How can a small helical protein cover a water-repelling surface while also satisfying the charges around its edge? That is the problem posed by this site on the ribosomal processing cysteine protease Prp from a Spirochaetales bacterium, where helices display alanines and phenylalanines bordered by acidic and basic side chains.

Target sequence: MQGYRVIRVRASLAGNGCLQALEATGHAFRVASGYSPVCAAVTAFLRTAGELLGAEKELEVRVSAPEEGSFAMRVGEVPSHRVCRIQGITDFLLFGIQRLAEDAPEEVSFIFKEGE

Starting minibinder, 63 residues: MEFDFEKALEKTFKEPLKKFESRGSSYEDAKEISDRIREFYKRQRESLENNGDFFYFFGFRRR

A model of the two together, with the target as the first chain:
């Protein structure tokens, strides 16, 4: 059953709950209609989070979506006065992806770890 | 099956709000994030409906 999953998302958090890394890979098997509402929702969560994190001037963020079906983010050390903002972005993103994976497990698979 | 984006977004907003507060995040931050996600999703839908443009998952192929 796993060979036709649309999106796999893996995320890891720093000990303070800020996103440290996220990778999403997947390509829809035969998208004859050319559209999946669930996949569009995942894209909206990921790209919005990437934009918000990348707008943080004091944060080193690498966001890459070099080709279809590939997305990666890596987030550097978060200054203490910005931790709450980054935690909020992280929580919204991961809870959103988790809910999508629960609602559409045939299209989204999500794994994350909180900090040690 | 009919996917309801607004309901999914509402679940994302309601459930973690308590966790946002315990981490020091504000309601306004959560609302901003939710609003931006909603607008992105609407833009994807409109682009597809009006122009036939497709948004591939997280890696847009065109335009």
């Amino acid at each position: 059953m796993q060979g036709y999953r649309v999106i796999r998302v893996r995320a890891s958090l720093a000990g303070n709950g800020c996103l440290q890394a996220l990778e999403a890979t997947g390509h829809a098997f035969r998208v004859a209609s050319g559209y999946s509402p669930v996949c569009a929702a995942v894209t909206a969560f990921l790209r919005t989070a990437g934009e918000l994190l990348g707008a943080e001037k004091e944060l080193e963020v690498r966001v890459s979506a070099p080709e279809e079906g590939s997305f990666a983010m890596r987030v550097g050390e978060v200054p203490s006065h910005r931790v709450c903002r980054i935690q909020g972005i992280t929580d919204f993103l991961l809870f959103g992806i988790q809910r999508l994976a629960e609602d559409a497990p045939e299209e989204v698979s999500f794994i994350f770890k909180e900090g040690e | 099956m009919e996917f309801d984006f607004e309901k999914a977004l509402e679940k994302t907003f309601k459930e973690p709000l308590k966790k946002f507060e315990s981490r020091g995040s504000s309601y306004e931050d959560a609302k901003e994030i939710s609003d931006r996600i909603r607008e992105f999703y609407k833009r994807q839908r409109e682009s597809l409906e009006n122009n036939g443009d497709f948004f591939y998952f997280f890696g847009f192929r065109r335009r």

The binder lays two helices and a phenylalanine-rich tail against the target. All structures and binding effects here are model predictions, not experimental findings. Each design is made from, and compared with, the current lead, initially the starting sequence. Mutated residues always belong to the binder.

Q: Lys19, in the first helix, rests on target Phe95, and Phe54, in the tail, grazes target Gly34. What happens with glutamine in place of Lys19 and threonine in place of Phe54?

A: The pair is predicted to diminish binding. No reliable pose emerges, and neither mutation can be blamed individually.

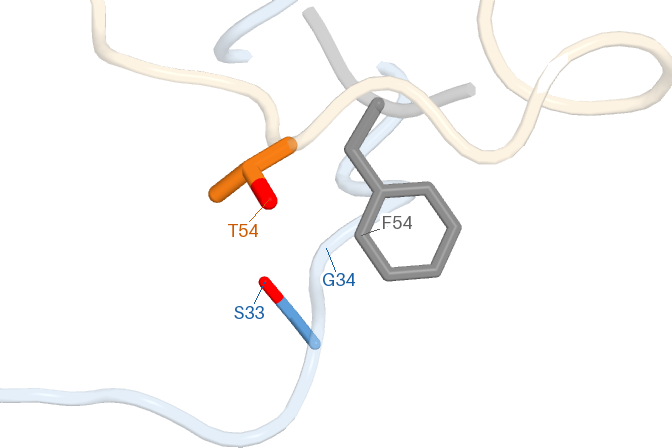
Threonine (orange) in place of Phe54 (gray), with target Ser33 and Gly34 (blue). Only one of the repeated predictions is pictured each time, with dashes for its possible hydrogen bonds; only those that persist from model to model count as bonds in the text.

Q: Tyr41, in the second helix, covers target Ala40 and Ala41. What about glutamate in place of Tyr41, with arginine in place of Lys19 beside target Phe95?

A: This is predicted to be severely damaging. The geometry is uncertain, but a charge facing two alanines, which cannot replace its lost water, seems the likelier culprit.

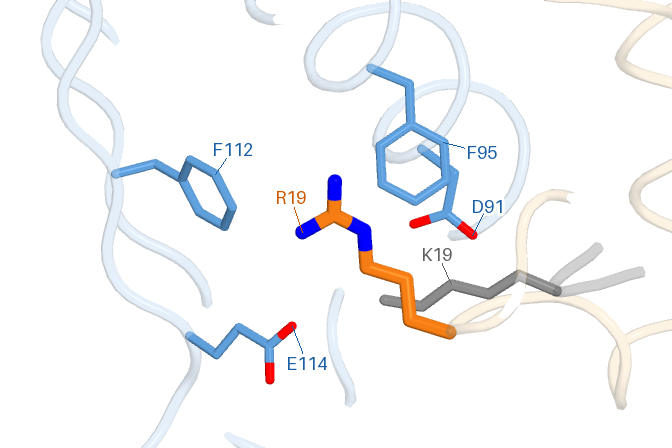
Arginine in place of Lys19, overlaid on the earlier pose, near target Asp91 and Phe95.

Q: Arg45, in the second helix, lies against target Tyr35. How does tyrosine in place of Arg45 fare?

A: It underperforms in silico. The new ring only brushes target Pro37, and binder Ala30 loses touch with target Phe92. Arginine's flexible chain probably reaches target Tyr35 more easily than a rigid ring can.

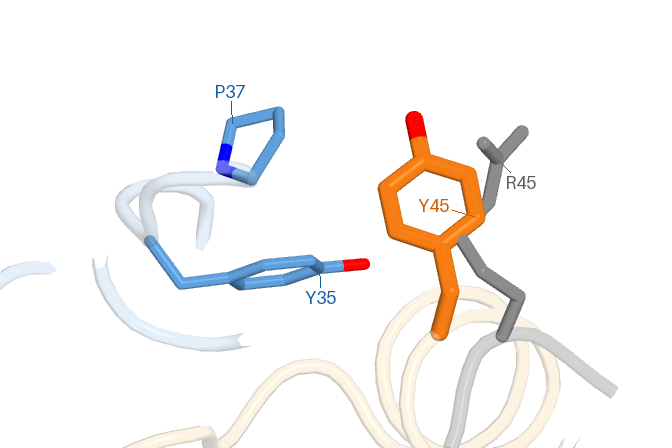
Tyrosine in place of Arg45, with target Tyr35 and Pro37.

Q: Phe13, in the first helix, meets target Phe92. What follows from tyrosine in place of Phe13, plus leucine in place of Arg45 beside target Tyr35?

A: The design is a poorer predicted binder. Tyr13 still meets target Phe92, but Leu45 scarcely reaches target Tyr35. Binder Leu9 and Ser34 part from target Phe92, and binder Arg36 from target Leu52, suggesting a loosening that either mutation could cause.

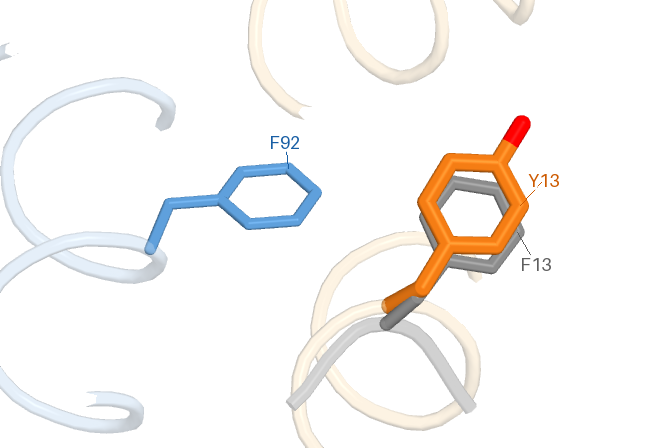
Tyrosine in place of Phe13, with target Phe92.

Q: What does alanine in place of Lys19, the neighbor of target Phe95, do by itself?

A: It is predicted to destabilize the complex. No dependable pose shows why, though lysine's long hydrocarbon stem may cover the ring in a way a methyl group cannot.

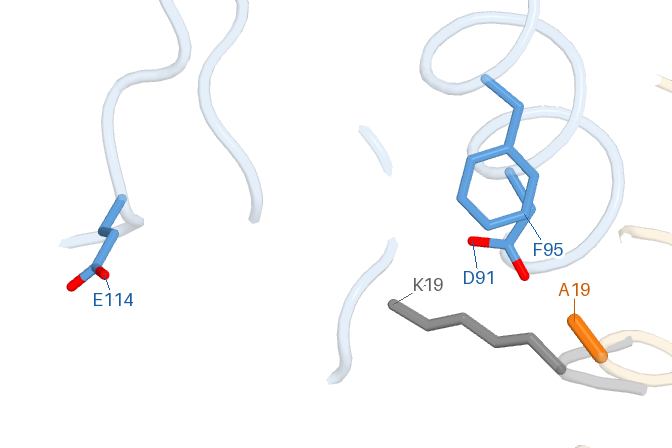
Alanine in place of Lys19, with target Asp91, Phe95 and Glu114.

Q: Phe20, in the first helix, touches target Gly88, Asp91 and Phe92, while Phe57, in the tail, touches target Cys39. What about leucine in place of Phe20 and lysine in place of Phe57?

A: Together they are predicted to be damaging. Losing aromatic surface at either spot could be responsible, but the binder's placement is unresolved.

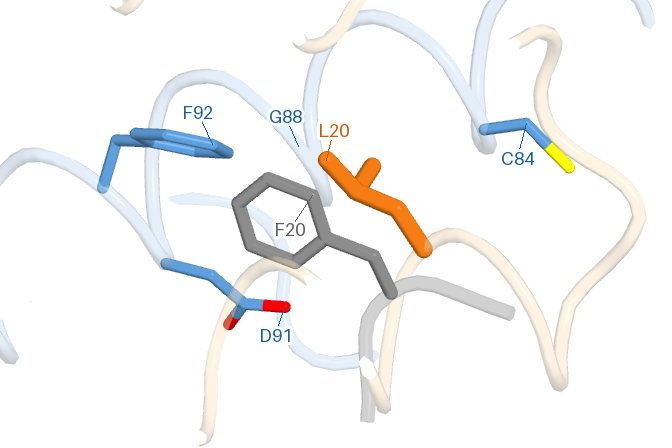
Leucine in place of Phe20, with target Gly88, Asp91 and Phe92.

Q: On the second helix, Phe40 contacts target Thr43, Ala44 and Arg47, and Tyr41 covers target Ala40 and Ala41. How does leucine in place of each compare?

A: The design underperforms in silico and has no trustworthy pose. Leucine is hydrophobic too, so shape or reach may matter at one or both positions.

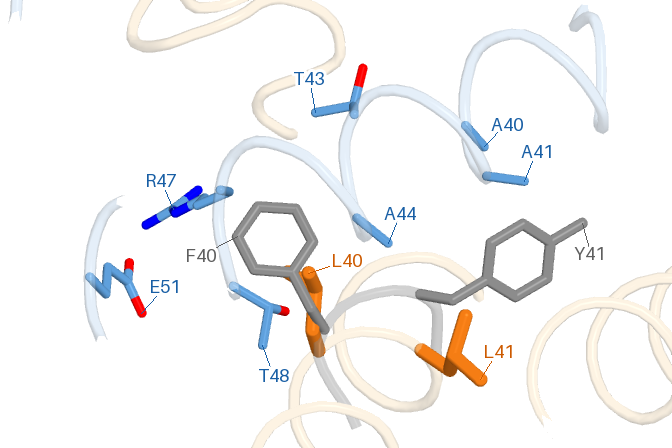
Leucine in place of Phe40 and Tyr41, with target Ala40, Ala41, Ala44 and Arg47.

Q: Arg23 and Asp29 form salt bridges with target Asp91 and Arg85, respectively. Tyr41 covers the target's alanine pair, and Phe57 meets target Cys39. What comes of lysine in place of Arg23, glutamate in place of Tyr41, and methionine in place of both Asp29 and Phe57?

A: This is a far poorer predicted binder, with no reliable structure. Both designs carrying Glu41 fall sharply, which casts suspicion on it, although methionine also cannot keep Asp29's salt bridge.

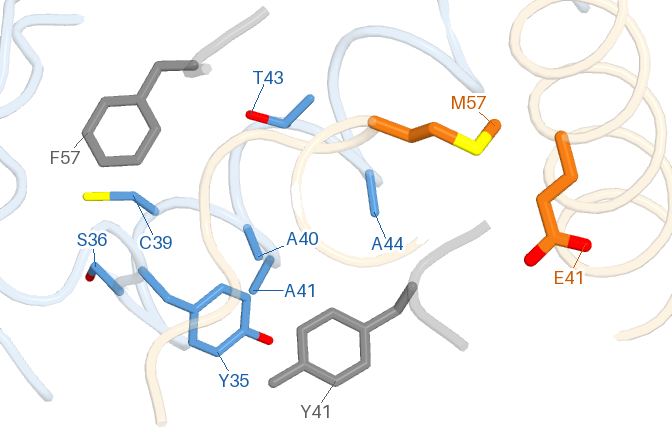
Methionine in place of Phe57 and glutamate in place of Tyr41, overlaid on the earlier pose, near target Cys39, Ala40 and Ala41.

Q: Arg36, in the second helix, stretches across target Thr48 and Leu52. What is the effect of glutamine in place of Arg36?

A: The mutation is predicted to diminish binding. Its contacts are uncertain, but a shorter, neutral side chain may give up both packing and attraction to nearby target Glu51.

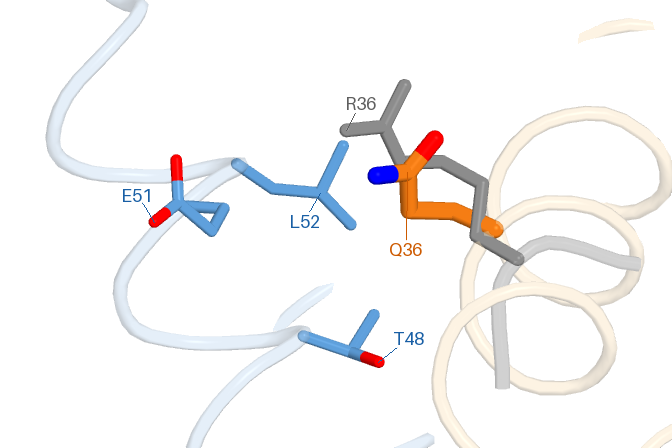
Glutamine in place of Arg36, with target Thr48, Glu51 and Leu52.

Q: Along the second helix, Ala30 touches target Phe92; Ile37 sits among target Ala44, Phe45, Thr48 and Phe92; Phe40 meets target Thr43, Ala44 and Arg47; and Arg45 meets target Tyr35. What about leucine in place of both Ala30 and Ile37, tryptophan in place of Phe40, and lysine in place of Arg45?

A: The combination is predicted to destabilize the complex. Added bulk may crowd the interface, but without a clear pose the cause stays open.

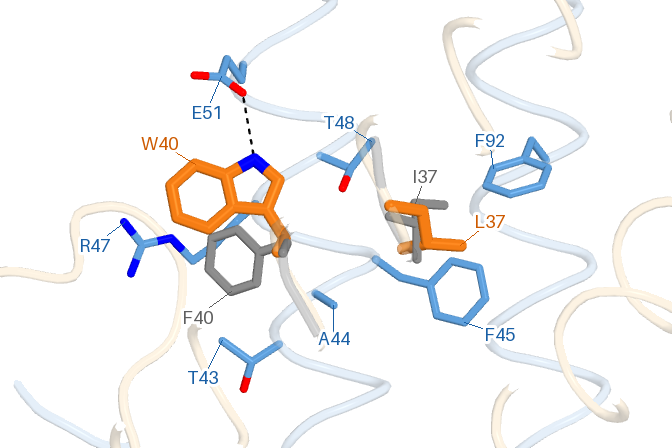
Tryptophan in place of Phe40 and leucine in place of Ile37, with target Phe45, Arg47, Thr48 and Phe92.

Q: What if the only mutation is glutamate in place of Ile37, amid target Ala44, Phe45, Thr48 and Phe92?

A: It is predicted to be highly damaging. No pose can be trusted, but the likely cost is burying a carboxylate in a largely nonpolar pocket.

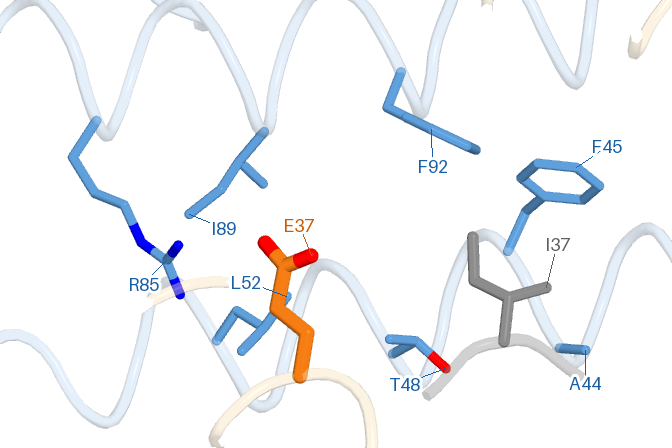
Glutamate in place of Ile37, overlaid on the earlier pose, near target Ala44, Phe45, Thr48 and Phe92.

Q: How does tyrosine in place of Arg36, over target Thr48 and Leu52, perform?

A: It underperforms in silico, so the starting sequence remains the current lead. The pose is unsettled, but since neither glutamine nor tyrosine substitutes, arginine's charge or flexible reach probably matters.

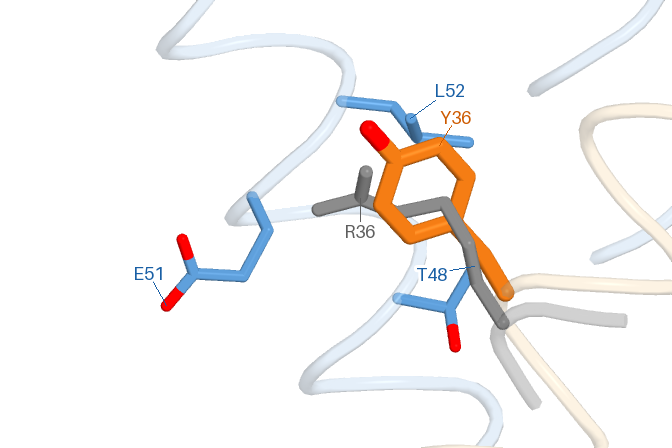
Tyrosine in place of Arg36, with target Thr48, Glu51 and Leu52.

Q: Pro16, within the first helix, touches target Phe95, and Phe54 skims target Gly34. What happens with methionine in place of Pro16 and threonine in place of Phe54?

A: The pair is predicted to boost binding, and this design becomes the current lead. Met16 spreads over target Gly88, Asp91, Phe92 and Phe95, Thr54 meets target Arg30, and binder Lys19 reaches target Asp91. Some contacts go, including binder Lys11's salt bridge to target Asp103. Methionine plausibly adds packing while relieving a proline's strain on the helix, though neither mutation is tested alone.

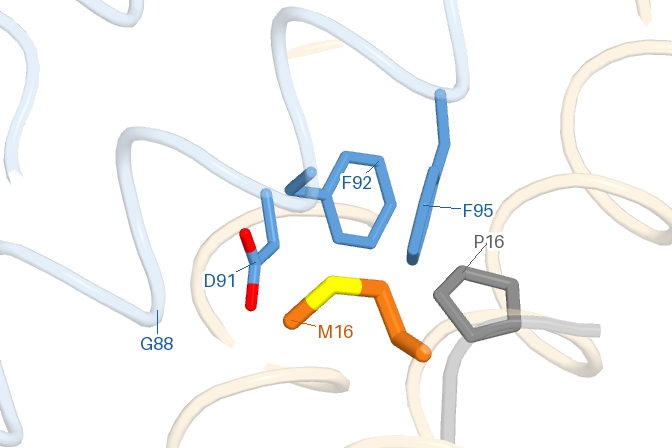
Methionine in place of Pro16, with target Gly88, Asp91, Phe92 and Phe95.

Q: Gln44, in the second helix, touches target Ala40 and Thr43 and hydrogen-bonds to that alanine's backbone. What does histidine in place of Gln44 do?

A: It is predicted to be tolerated, with little change, and is not carried forward. His44 keeps the contact with target Ala40 but not the hydrogen bond. A new backbone hydrogen bond between binder Tyr56 and target Thr43 may compensate.

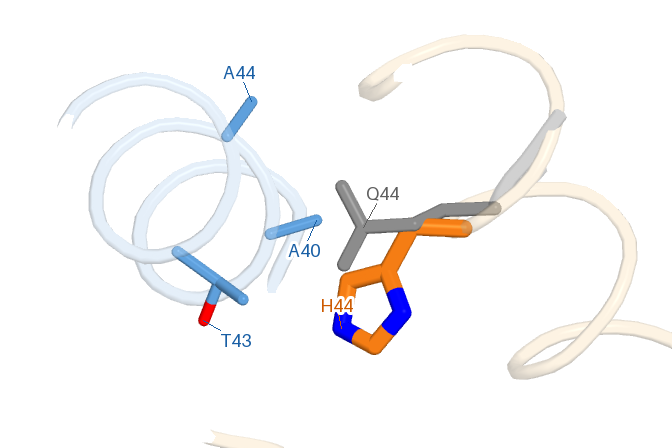
Histidine in place of Gln44, with target Ala40, Thr43 and Ala44.

Q: Leu48, late in the second helix, leans on target Tyr35. What about alanine in place of Leu48?

A: Predicted binding is about the same, and the current lead stands. Alanine still touches target Tyr35, and binder Phe57 picks up target Glu68, so leucine's extra bulk seems dispensable.

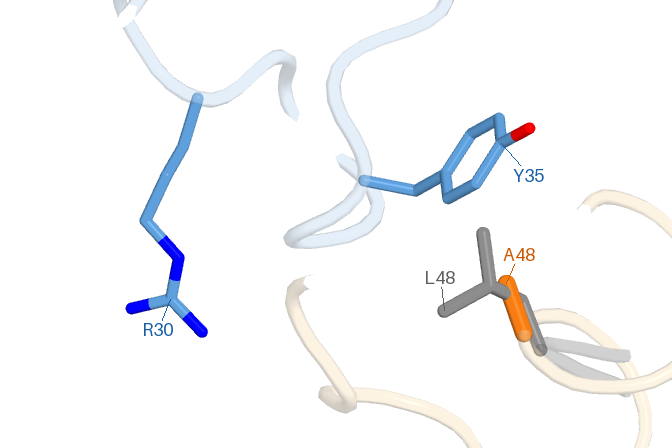
Alanine in place of Leu48, with target Arg30 and Tyr35.

Q: Ile37 occupies the pocket by target Phe45 and Phe92, and Phe40 lies on target Thr43, Ala44 and Arg47. In the tail, Asp53 and Arg61 have no lasting partners. What results from valine in place of Ile37, asparagine in place of both Phe40 and Asp53, and phenylalanine in place of Arg61?

A: The design outperforms the current lead in silico and replaces it. Val37 keeps isoleucine's contacts, Asn40 hydrogen-bonds to target Thr48 and Glu51, and Phe61 settles against target Arg47, Val63 and Phe71, while Asn53 stays free. Binder Arg36 gains a salt bridge to target Glu51, although binder Gln44 loses its hydrogen bond. Better polar pairing and a new aromatic anchor may both help, but their shares cannot be separated.

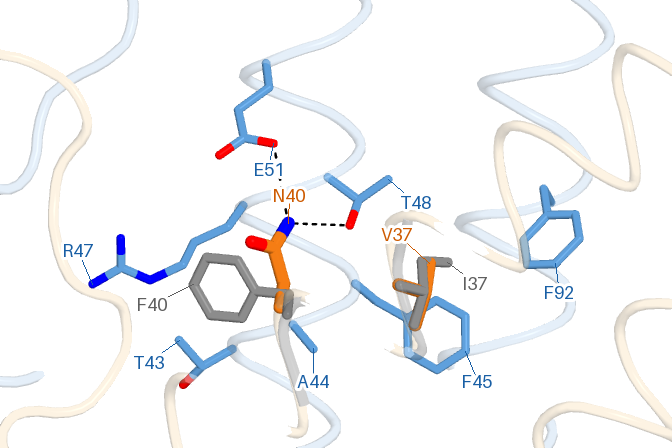
Valine in place of Ile37 and asparagine in place of Phe40, with target Phe45, Thr48, Glu51 and Phe92.

Q: Ser25, in the loop between the helices, starts out hydrogen-bonded to the target's backbone but has no persistent contact in the current lead. How does leucine in place of Ser25 fare?

A: It is predicted to be advantageous and is kept. Leu25 rests against target Cys84, probably extending the hydrophobic contact area. Binder Val37 gains a backbone hydrogen bond to target Thr48. Against that, binder Met16 and Lys19 leave target Gly88 and Phe95, respectively, and binder Arg43 approaches the like charge of target Arg47.

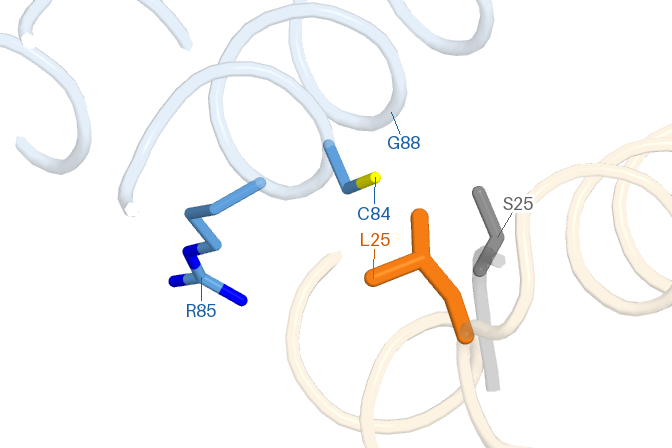
Leucine in place of Ser25, with target Cys84, Arg85 and Gly88.

That design is the best overall, a far better predicted binder than the start, with a confidently modelled interface. It carries Met16, Leu25, Val37, Asn40, Asn53, Thr54 and Phe61.

Final sequence: MEFDFEKALEKTFKEMLKKFESRGLSYEDAKEISDRVRENYKRQRESLENNGNTFYFFGFFRR

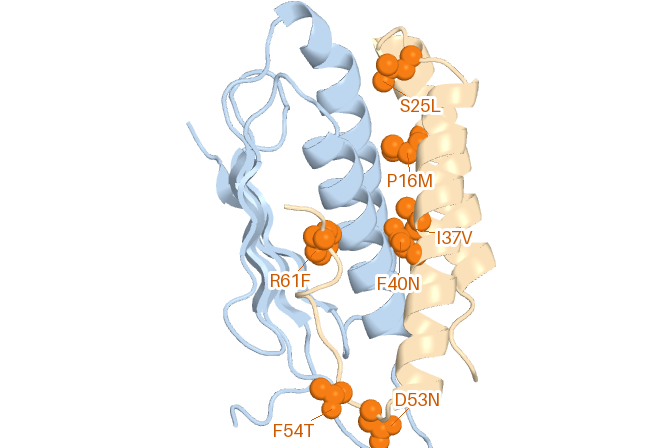
The final complex, with the target pale blue, the binder pale orange and side chains that differ from the start as orange spheres.

For this target, the predictions favor a nonpolar center: a flexible, helix-friendly methionine at binder position 16 over target Phe92 and Phe95, a branched hydrophobic residue at 37 beside target Phe45, and tyrosine at 41 over target Ala40 and Ala41. Leucine at 25 extends this cover to target Cys84, while binder Phe57 and Phe61 reach target Leu46 and Phe71.

Around that center, they favor matched polar partners: binder Arg36 and Asn40 for target Glu51 and Thr48, binder Arg23 for target Asp91, and binder Asp29 and Glu32 for target Arg85. Binder positions 44 and 48 appear to allow some variation. The predictions argue against trimming binder Lys19 to alanine, against replacing binder Arg36 or Arg45 with neutral residues, and most strongly against a negative charge at binder position 37 and probably at 41.